A helical minibinder against PTS lactose/cellobiose transporter subunit IIA

A methionine lay at the centre of the site, its flexible, nonpolar side chain flanked by isoleucines and a leucine on one helix, with charged and polar residues at either end. It belonged to the target, PTS lactose/cellobiose transporter subunit IIA from Bacilli. All structures and changes in binding described here came from computation, not measurement.

Target sequence: MEEKEIVDRDELAIVSMSTILHAGNARDFIFQAANKAAEGQFDEANQLMKQANDELIEAHHAQTSTIQKEAEGIEIPYSSLFGHAQDHVMTVKTEYNLVKEIIKLYKRLEEK

Starting binder, 86 residues: SSLSEAEKIAEYFRDKIQALKDSGDLDSEVIESVQRQLQDIVSALEASADEFSDELQDKLDELKDLLEQLEELAKKAEEEEEEEHQ

The methionine, target Met17, formed a hydrophobic strip with Ala13, Ile14, Ile20 and Leu21. The three-helix binder covered it with Ala6, Ile9, Tyr12 and Phe13 from helix 1, Gln37, Ile41 and Leu45 from helix 2, Phe52 from the following loop, and Leu56 from helix 3. Helix 2 also reached target Leu81 and His88. This design served as the initial lead.

The first candidate, S2F+E5Y, replaced two helix 1 residues that grazed target Ile14, the serine also brushing Glu11. Given these substitutions, it was expected to fall short of the starting design in binding. Both new rings lay against target Ile14 and Met17, and Phe2 also reached Asp10 and Ala13, but binder Ala6, Ile9 and Ser53 each lost a contact. The added bulk probably shifted the existing fit.

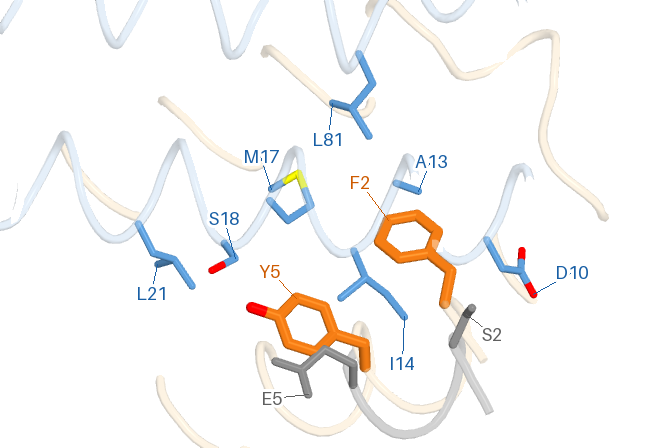
S2F+E5Y near target Asp10, Ala13, Ile14 and Met17, with the old binder overlaid on the new pose, old side chains gray, new ones orange and target residues blue. Dashes in these pictures mark polar contacts in a single prediction; only those that persist from model to model count as bonds in the text.

A10V+Y12F also altered helix 1, where Ala10 had no lasting target contact and Tyr12 rested on target Leu21 while hydrogen bonding to Asn25. Taken as a pair, the substitutions were predicted to tighten binding, and this candidate became the current lead. Phe12 kept the leucine contact without the hydrogen bond, Val10 stayed off the interface, and binder Gln37 gained contact with target Gly24. The hydroxyl seemed dispensable, although either substitution could have supplied the benefit.

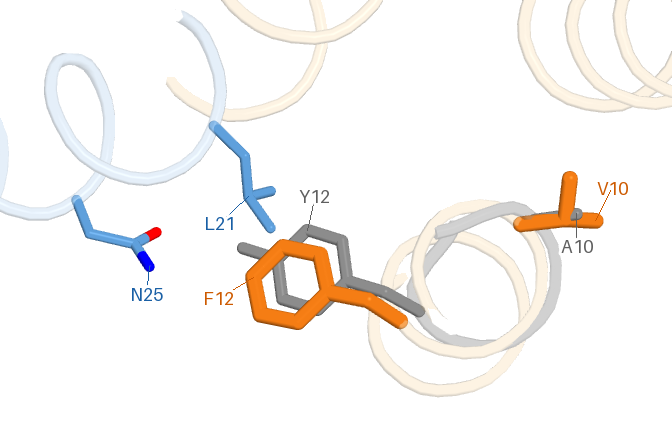
A10V+Y12F with target Leu21 and Asn25.

In R36Y+L56F+L63A, binder Arg36 had made no steady contact, Leu56 had lain against target Asp10 and Ile14, and Leu63 had skimmed Met17. Toward this target, the candidate was modelled as a far worse binder than the current lead. No reliable bound arrangement emerged. Crowding at position 56 or weakened support for helix 3 may have contributed.

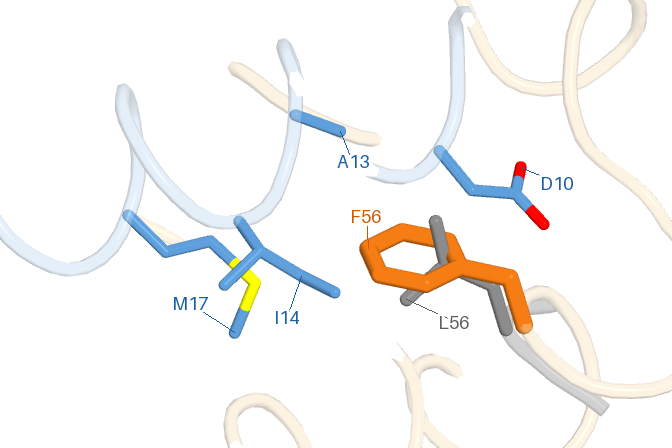
L56F beside target Asp10, Ala13, Ile14 and Met17.

E5A+L45R changed a glutamate at the fringe of target Ile14 and a leucine seated on Met17. The pair was predicted to render the binder much less potent than the current lead. The complex could not be modelled with confidence, but an arginine facing the hydrophobic strip would plausibly have lost its hydration with little compensation.

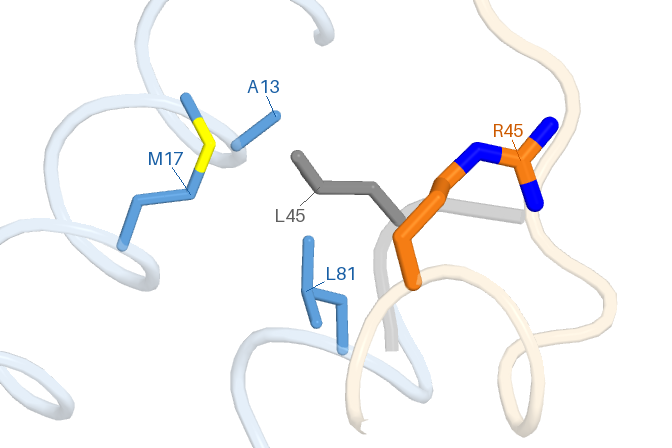
L45R with target Ala13, Met17 and Leu81.

F13Y+L56E added polarity where binder Phe13 met target Leu21 and binder Leu56 met Asp10 and Ile14. The result was a large loss of predicted affinity, with no dependable placement on the target. Repulsion between the new glutamate and target Asp10 was one likely cause, though the tyrosine's part could not be separated.

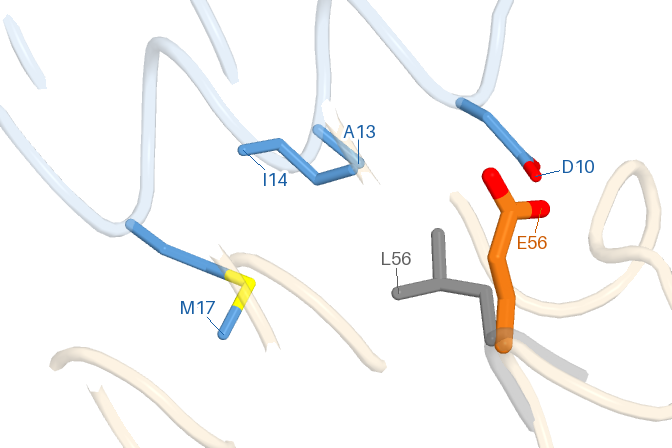
L56E, overlaid on the earlier pose, near target Asp10 and Ile14.

D40H+F52R replaced the helix 2 aspartate lying against target His88 and the loop phenylalanine covering Ala13. With these substitutions, the candidate was expected to trail the current lead in binding. His40 touched target Ile20 and His88 and hydrogen bonded to His84, but Arg52 only brushed Asp10, and the salt bridge from binder Glu51 to target Arg9 disappeared. Losses around the loop apparently outweighed the histidine's new contacts.

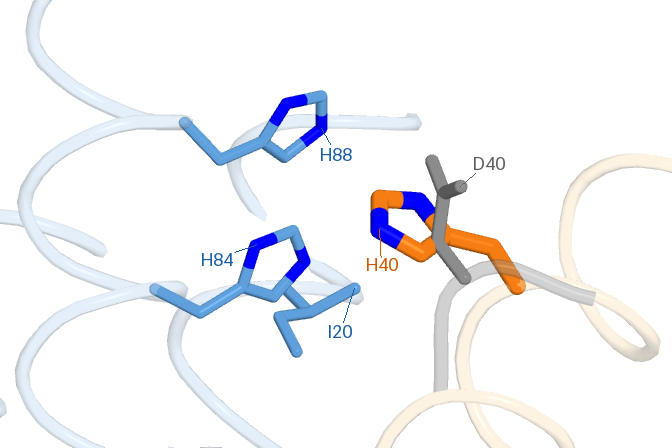
D40H among target Ile20, His84 and His88.

F13M+L63F removed the ring resting on target Leu21 and introduced one where binder Leu63 just reached Met17. Taken together, these were predicted to bind the target less tightly than the current lead. Phe63 settled on target Met17 and binder Lys16 hydrogen bonded to Asn25, while Met13 scarcely met Leu21. Coverage of that leucine may have mattered more than either addition.

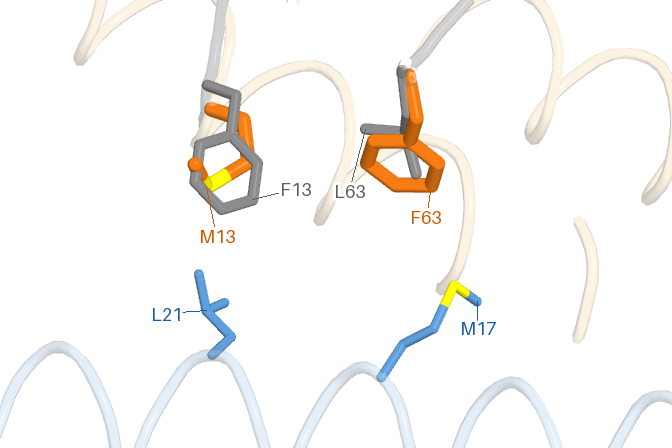
F13M+L63F with target Met17 and Leu21.

F12I+Q37W+F52Q altered the phenylalanines on target Leu21 and Ala13, along with binder Gln37, which lay over Gly24 and hydrogen bonded to Asn25 and the Leu21 backbone. The candidate was computed to be a much poorer binder than the current lead. Its position on the target was uncertain. Tryptophan probably could not reproduce the amide's paired hydrogen bonds, and two contacting rings had been removed as well.

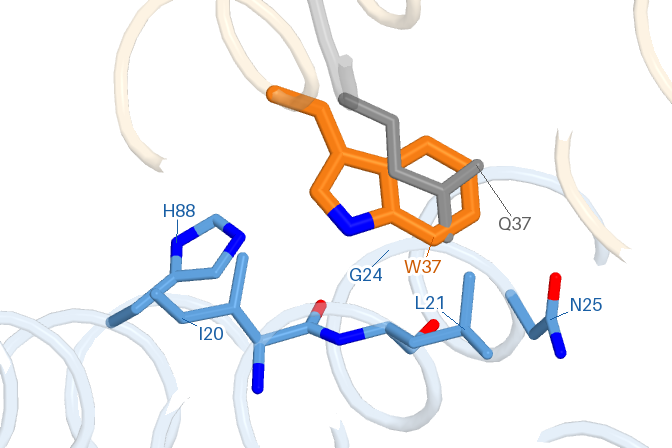
Q37W near target Leu21, Gly24 and Asn25.

F13L+D40W exchanged residues that touched target Leu21 and His88, respectively. The substitutions were expected to leave the binder less potent than the current lead. Leu13 still met target Leu21, and Trp40 reached Leu81 and His84. However, binder Phe12 left Leu21, Gln37 lost its bond to the target backbone, and Leu45 left Met17, suggesting that the large indole had eased the binder off the central strip.

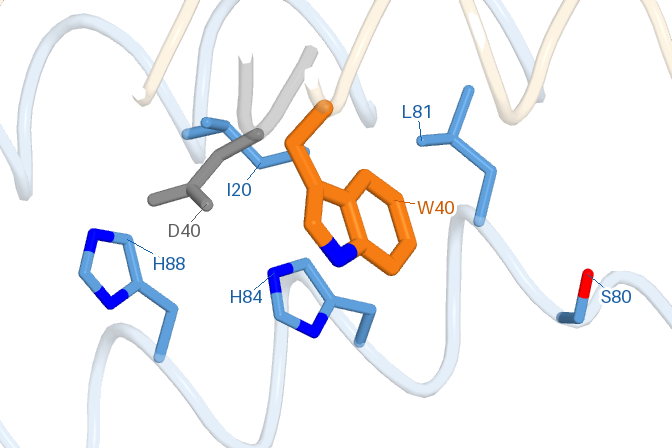
D40W beside target Leu81, His84 and His88.

A44V+L56Y enlarged an alanine in light contact with target Ile20, Leu81 and His84, and the leucine on Asp10 and Ile14. Predicted affinity fell steeply, and no trustworthy complex was obtained. As with the earlier phenylalanine, a ring may have fitted poorly at binder position 56, though the branched valine could also have crowded its neighbours.

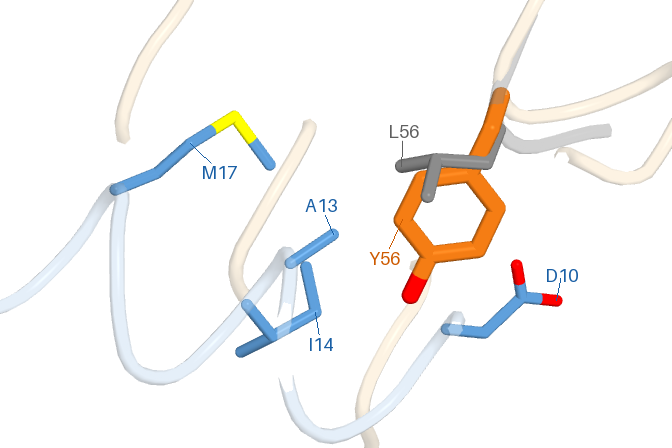
L56Y with target Asp10, Ala13, Ile14 and Met17.

I41T+F52L replaced the helix 2 isoleucine on target Ile20 and the loop ring on Ala13. Given this pair, the candidate was expected to fall far short of the current lead in binding. Thr41 met target Met17 instead, Leu52 only grazed Asp10 and Ala13, and binder Asp40 parted from His88. A hydroxyl in nonpolar surroundings and thinner coverage by the loop were both plausible costs.

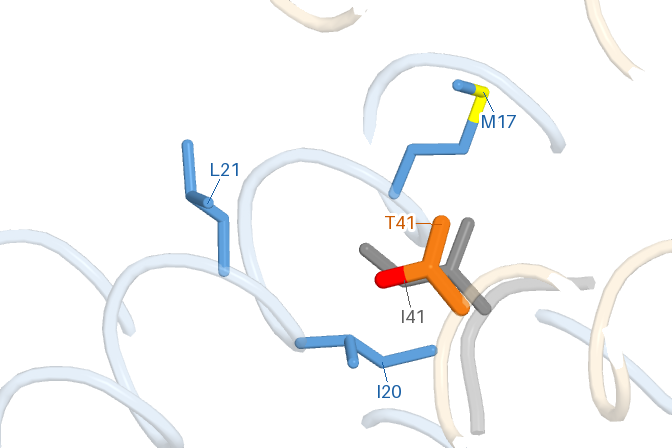
I41T among target Met17, Ile20 and Leu21.

I9L+E51F changed the isoleucine lying across target Met17 and Ser18 and the glutamate paired with Arg9. Considered as a whole, the candidate was predicted to bind much less tightly than the current lead. Its contacts could not be assigned reliably. Phenylalanine could not have kept the salt bridge, and leucine's different branching may have added to the penalty.

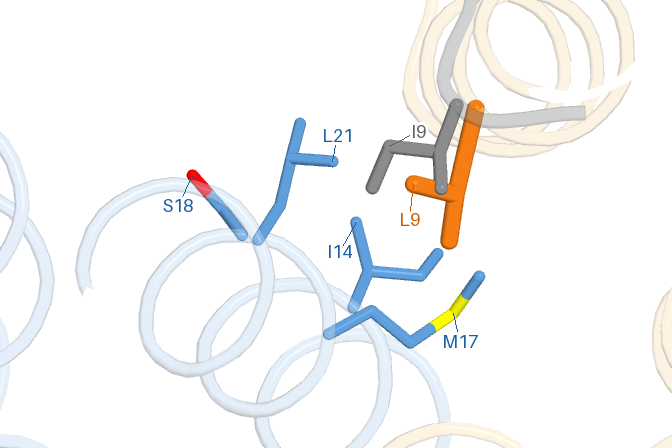
I9L, overlaid on the earlier pose, with target Ile14, Met17, Ser18 and Leu21.

L3M+I41V+L45A involved binder Leu3, which skimmed target Ile14, and Ile41 and Leu45, which rested on Ile20 and Met17. For this target, the candidate was modelled as a better binder than the current lead, and all three substitutions were carried forward. Met3 reached target Asp10, Val41 touched both Met17 and Ile20, and Ala45 retained Met17. Smaller nonpolar side chains may have let helix 2 sit more comfortably over the methionine, but no substitution was tested alone.

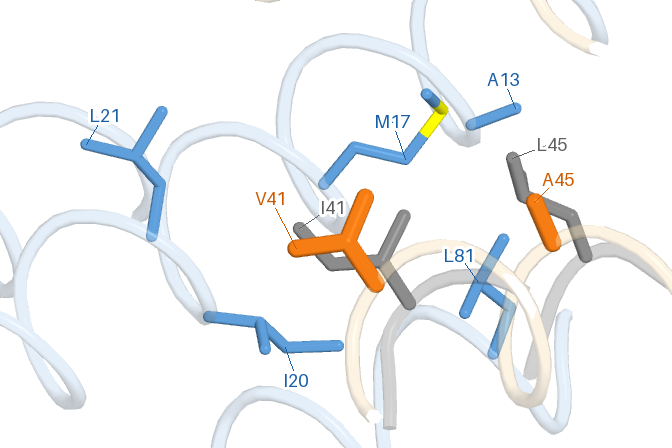
I41V+L45A facing target Ala13, Met17, Ile20 and Leu81.

Q37M+F52W replaced the amide bonded to target Asn25 and the Leu21 backbone, and enlarged the ring on Ala13. It was predicted to make the binder less potent than the new lead. Trp52 spread over target Ala13, Met17 and Leu81, whereas Met37 touched Gly24 and made neither hydrogen bond. The extra nonpolar contact seemingly did not repay the lost polar ones.

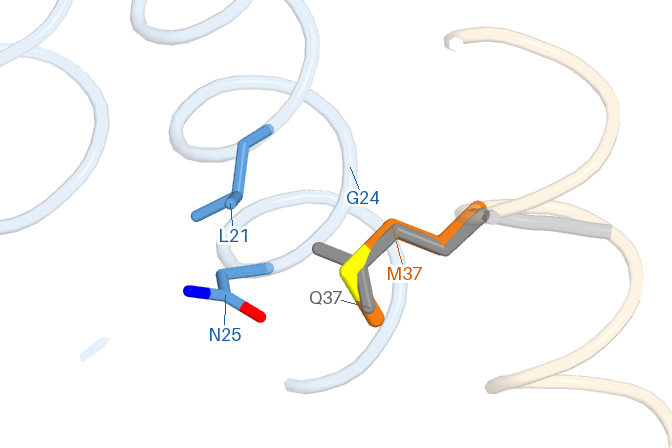
Q37M beside target Leu21, Gly24 and Asn25.

V41Y+S53Y+L56K altered the valine on target Met17 and Ile20, the loop serine hydrogen bonded to Asp10, and the leucine on Asp10 and Ile14. A large drop in predicted affinity followed, without a credible binding geometry. Tyrosine was probably too bulky for position 41, although losing the serine or leucine could also have been responsible.

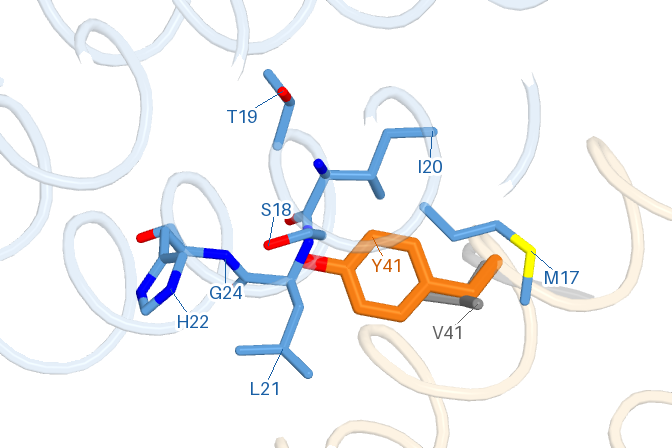
V41Y, overlaid on the earlier pose, near target Met17, Ile20 and Leu21.

In M3F+F52H+S53D, the original methionine and serine had both engaged target Asp10, and the phenylalanine had covered Ala13. With these substitutions, the candidate was expected to lag far behind the current lead in binding. Neither Phe3 nor His52 held a target contact, and Asp53 sat close to target Asp10. Like charges probably unsettled this end of the interface, despite a new salt bridge from binder Lys16 to target Asp28 at the other.

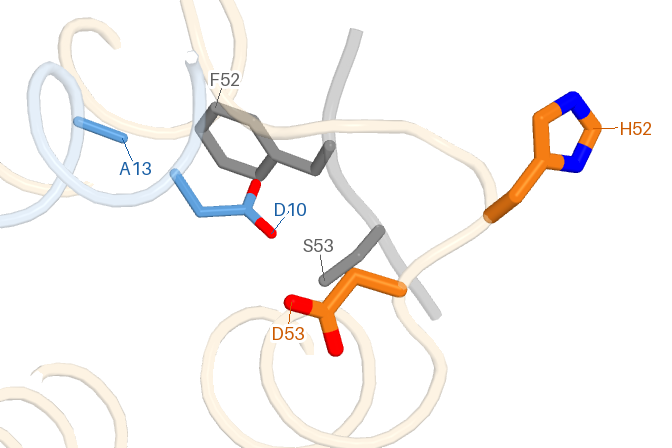
F52H+S53D with target Asp10 and Ala13.

A6P+V41A+E51L changed the alanine against target Ile14, the valine on Met17 and Ile20, and the glutamate paired with Arg9. Taken as a set, these were predicted to loosen binding greatly relative to the current lead. No well-defined complex resulted. Proline could have distorted helix 1, while the other substitutions removed central packing surface and a complementary charge.

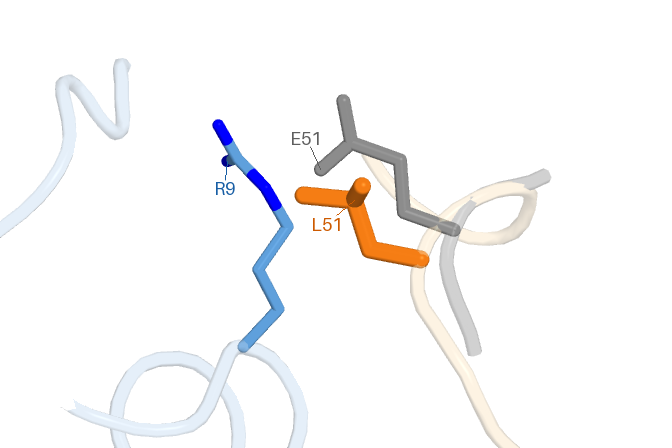
E51L, overlaid on the earlier pose, beside target Arg9.

V30Q+L38A+K75P replaced three residues of helices 2 and 3 that had no persistent target contact. The candidate was computed to be about as good a binder as the current lead, which was retained. Binder Ala44, Ala49 and Leu60 gained contacts, while Ile9, Asp40 and Glu51 each lost one. Lying off the binding face may explain why even a helical proline was tolerated.

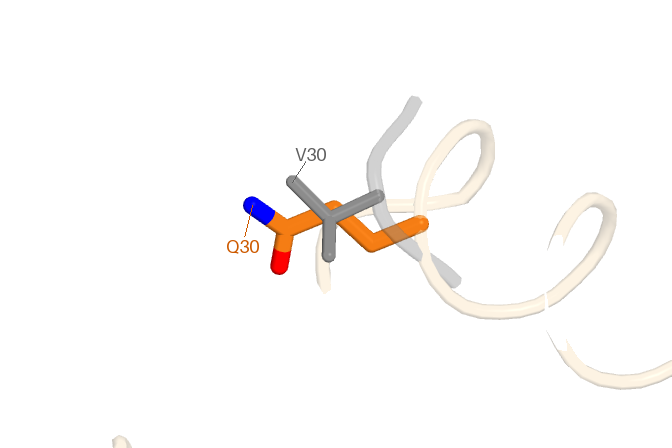
V30Q on the binder, with no target residue near enough to be shown.

Q37N+S48V shortened the amide bonded to target Asn25 and the Leu21 backbone, and replaced a helix 2 serine that just reached Leu81. The pair was predicted to render the binder more potent than the current lead, and was kept. Asn37 preserved both hydrogen bonds and lay against target Leu21 as well as Gly24, while Val48 rested on Leu81. A snugger amide, a new hydrophobic contact, or both could have accounted for the gain.

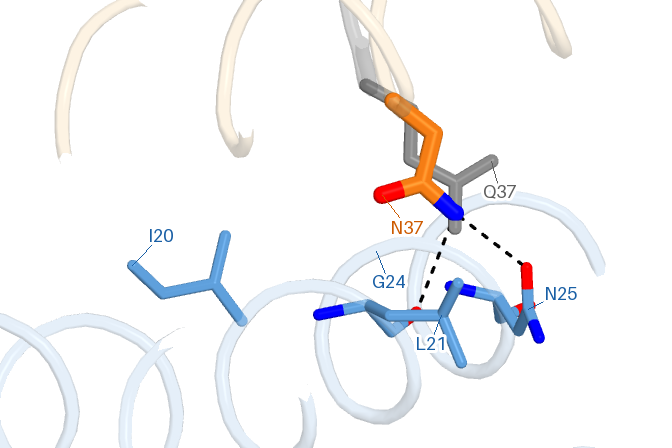
Q37N with target Ile20, Leu21, Gly24 and Asn25.

That candidate was the best overall. It carried L3M+A10V+Y12F+Q37N+I41V+L45A+S48V and was predicted to bind far better than the starting design.

Final binder sequence: SSMSEAEKIVEFFRDKIQALKDSGDLDSEVIESVQRNLQDVVSAAEAVADEFSDELQDKLDELKDLLEQLEELAKKAEEEEEEEHQ

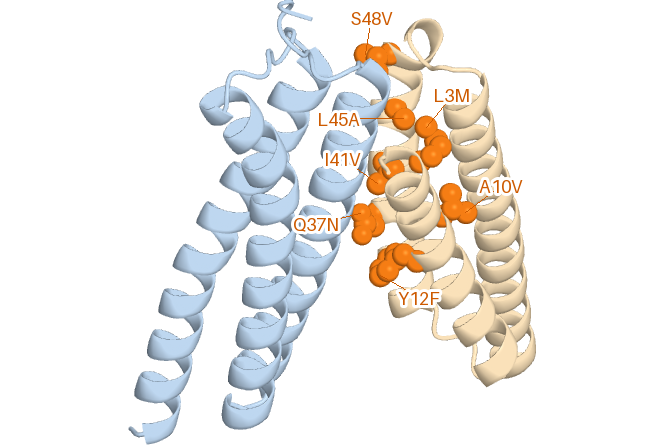
The final complex, with the target pale blue, the binder pale orange and side chains that differ from the start as orange spheres.

The predictions favored a closely fitted nonpolar surface over target Met17, Ile20 and Leu21. On the binder, this meant Ile9, phenylalanines at 12 and 13, and compact side chains along helix 2: valine at 41, alanine at 45 and, toward target Leu81, valine at 48. Binder Ala6 and Leu56 covered target Ile14, and Phe52 covered Ala13. Around this core, the favored designs held a binder amide at 37 for target Asn25 and the Leu21 backbone, Ser53 for target Asp10, and Glu51 for target Arg9. Binder Ser33 and Asp40 completed the rim at target Asp28 and His88.

The predictions disfavored candidates that put charged or polar groups on the hydrophobic strip, placed an acid beside target Asp10, removed the polar partners at the rim, or introduced large rings at binder positions 37, 40, 41 or 56. Every candidate that replaced binder Phe13, Phe52 or Leu56 also fared worse. Because substitutions always came in groups, these preferences remained inferences, but together they favored small adjustments of shape that preserved the polar anchors over added bulk.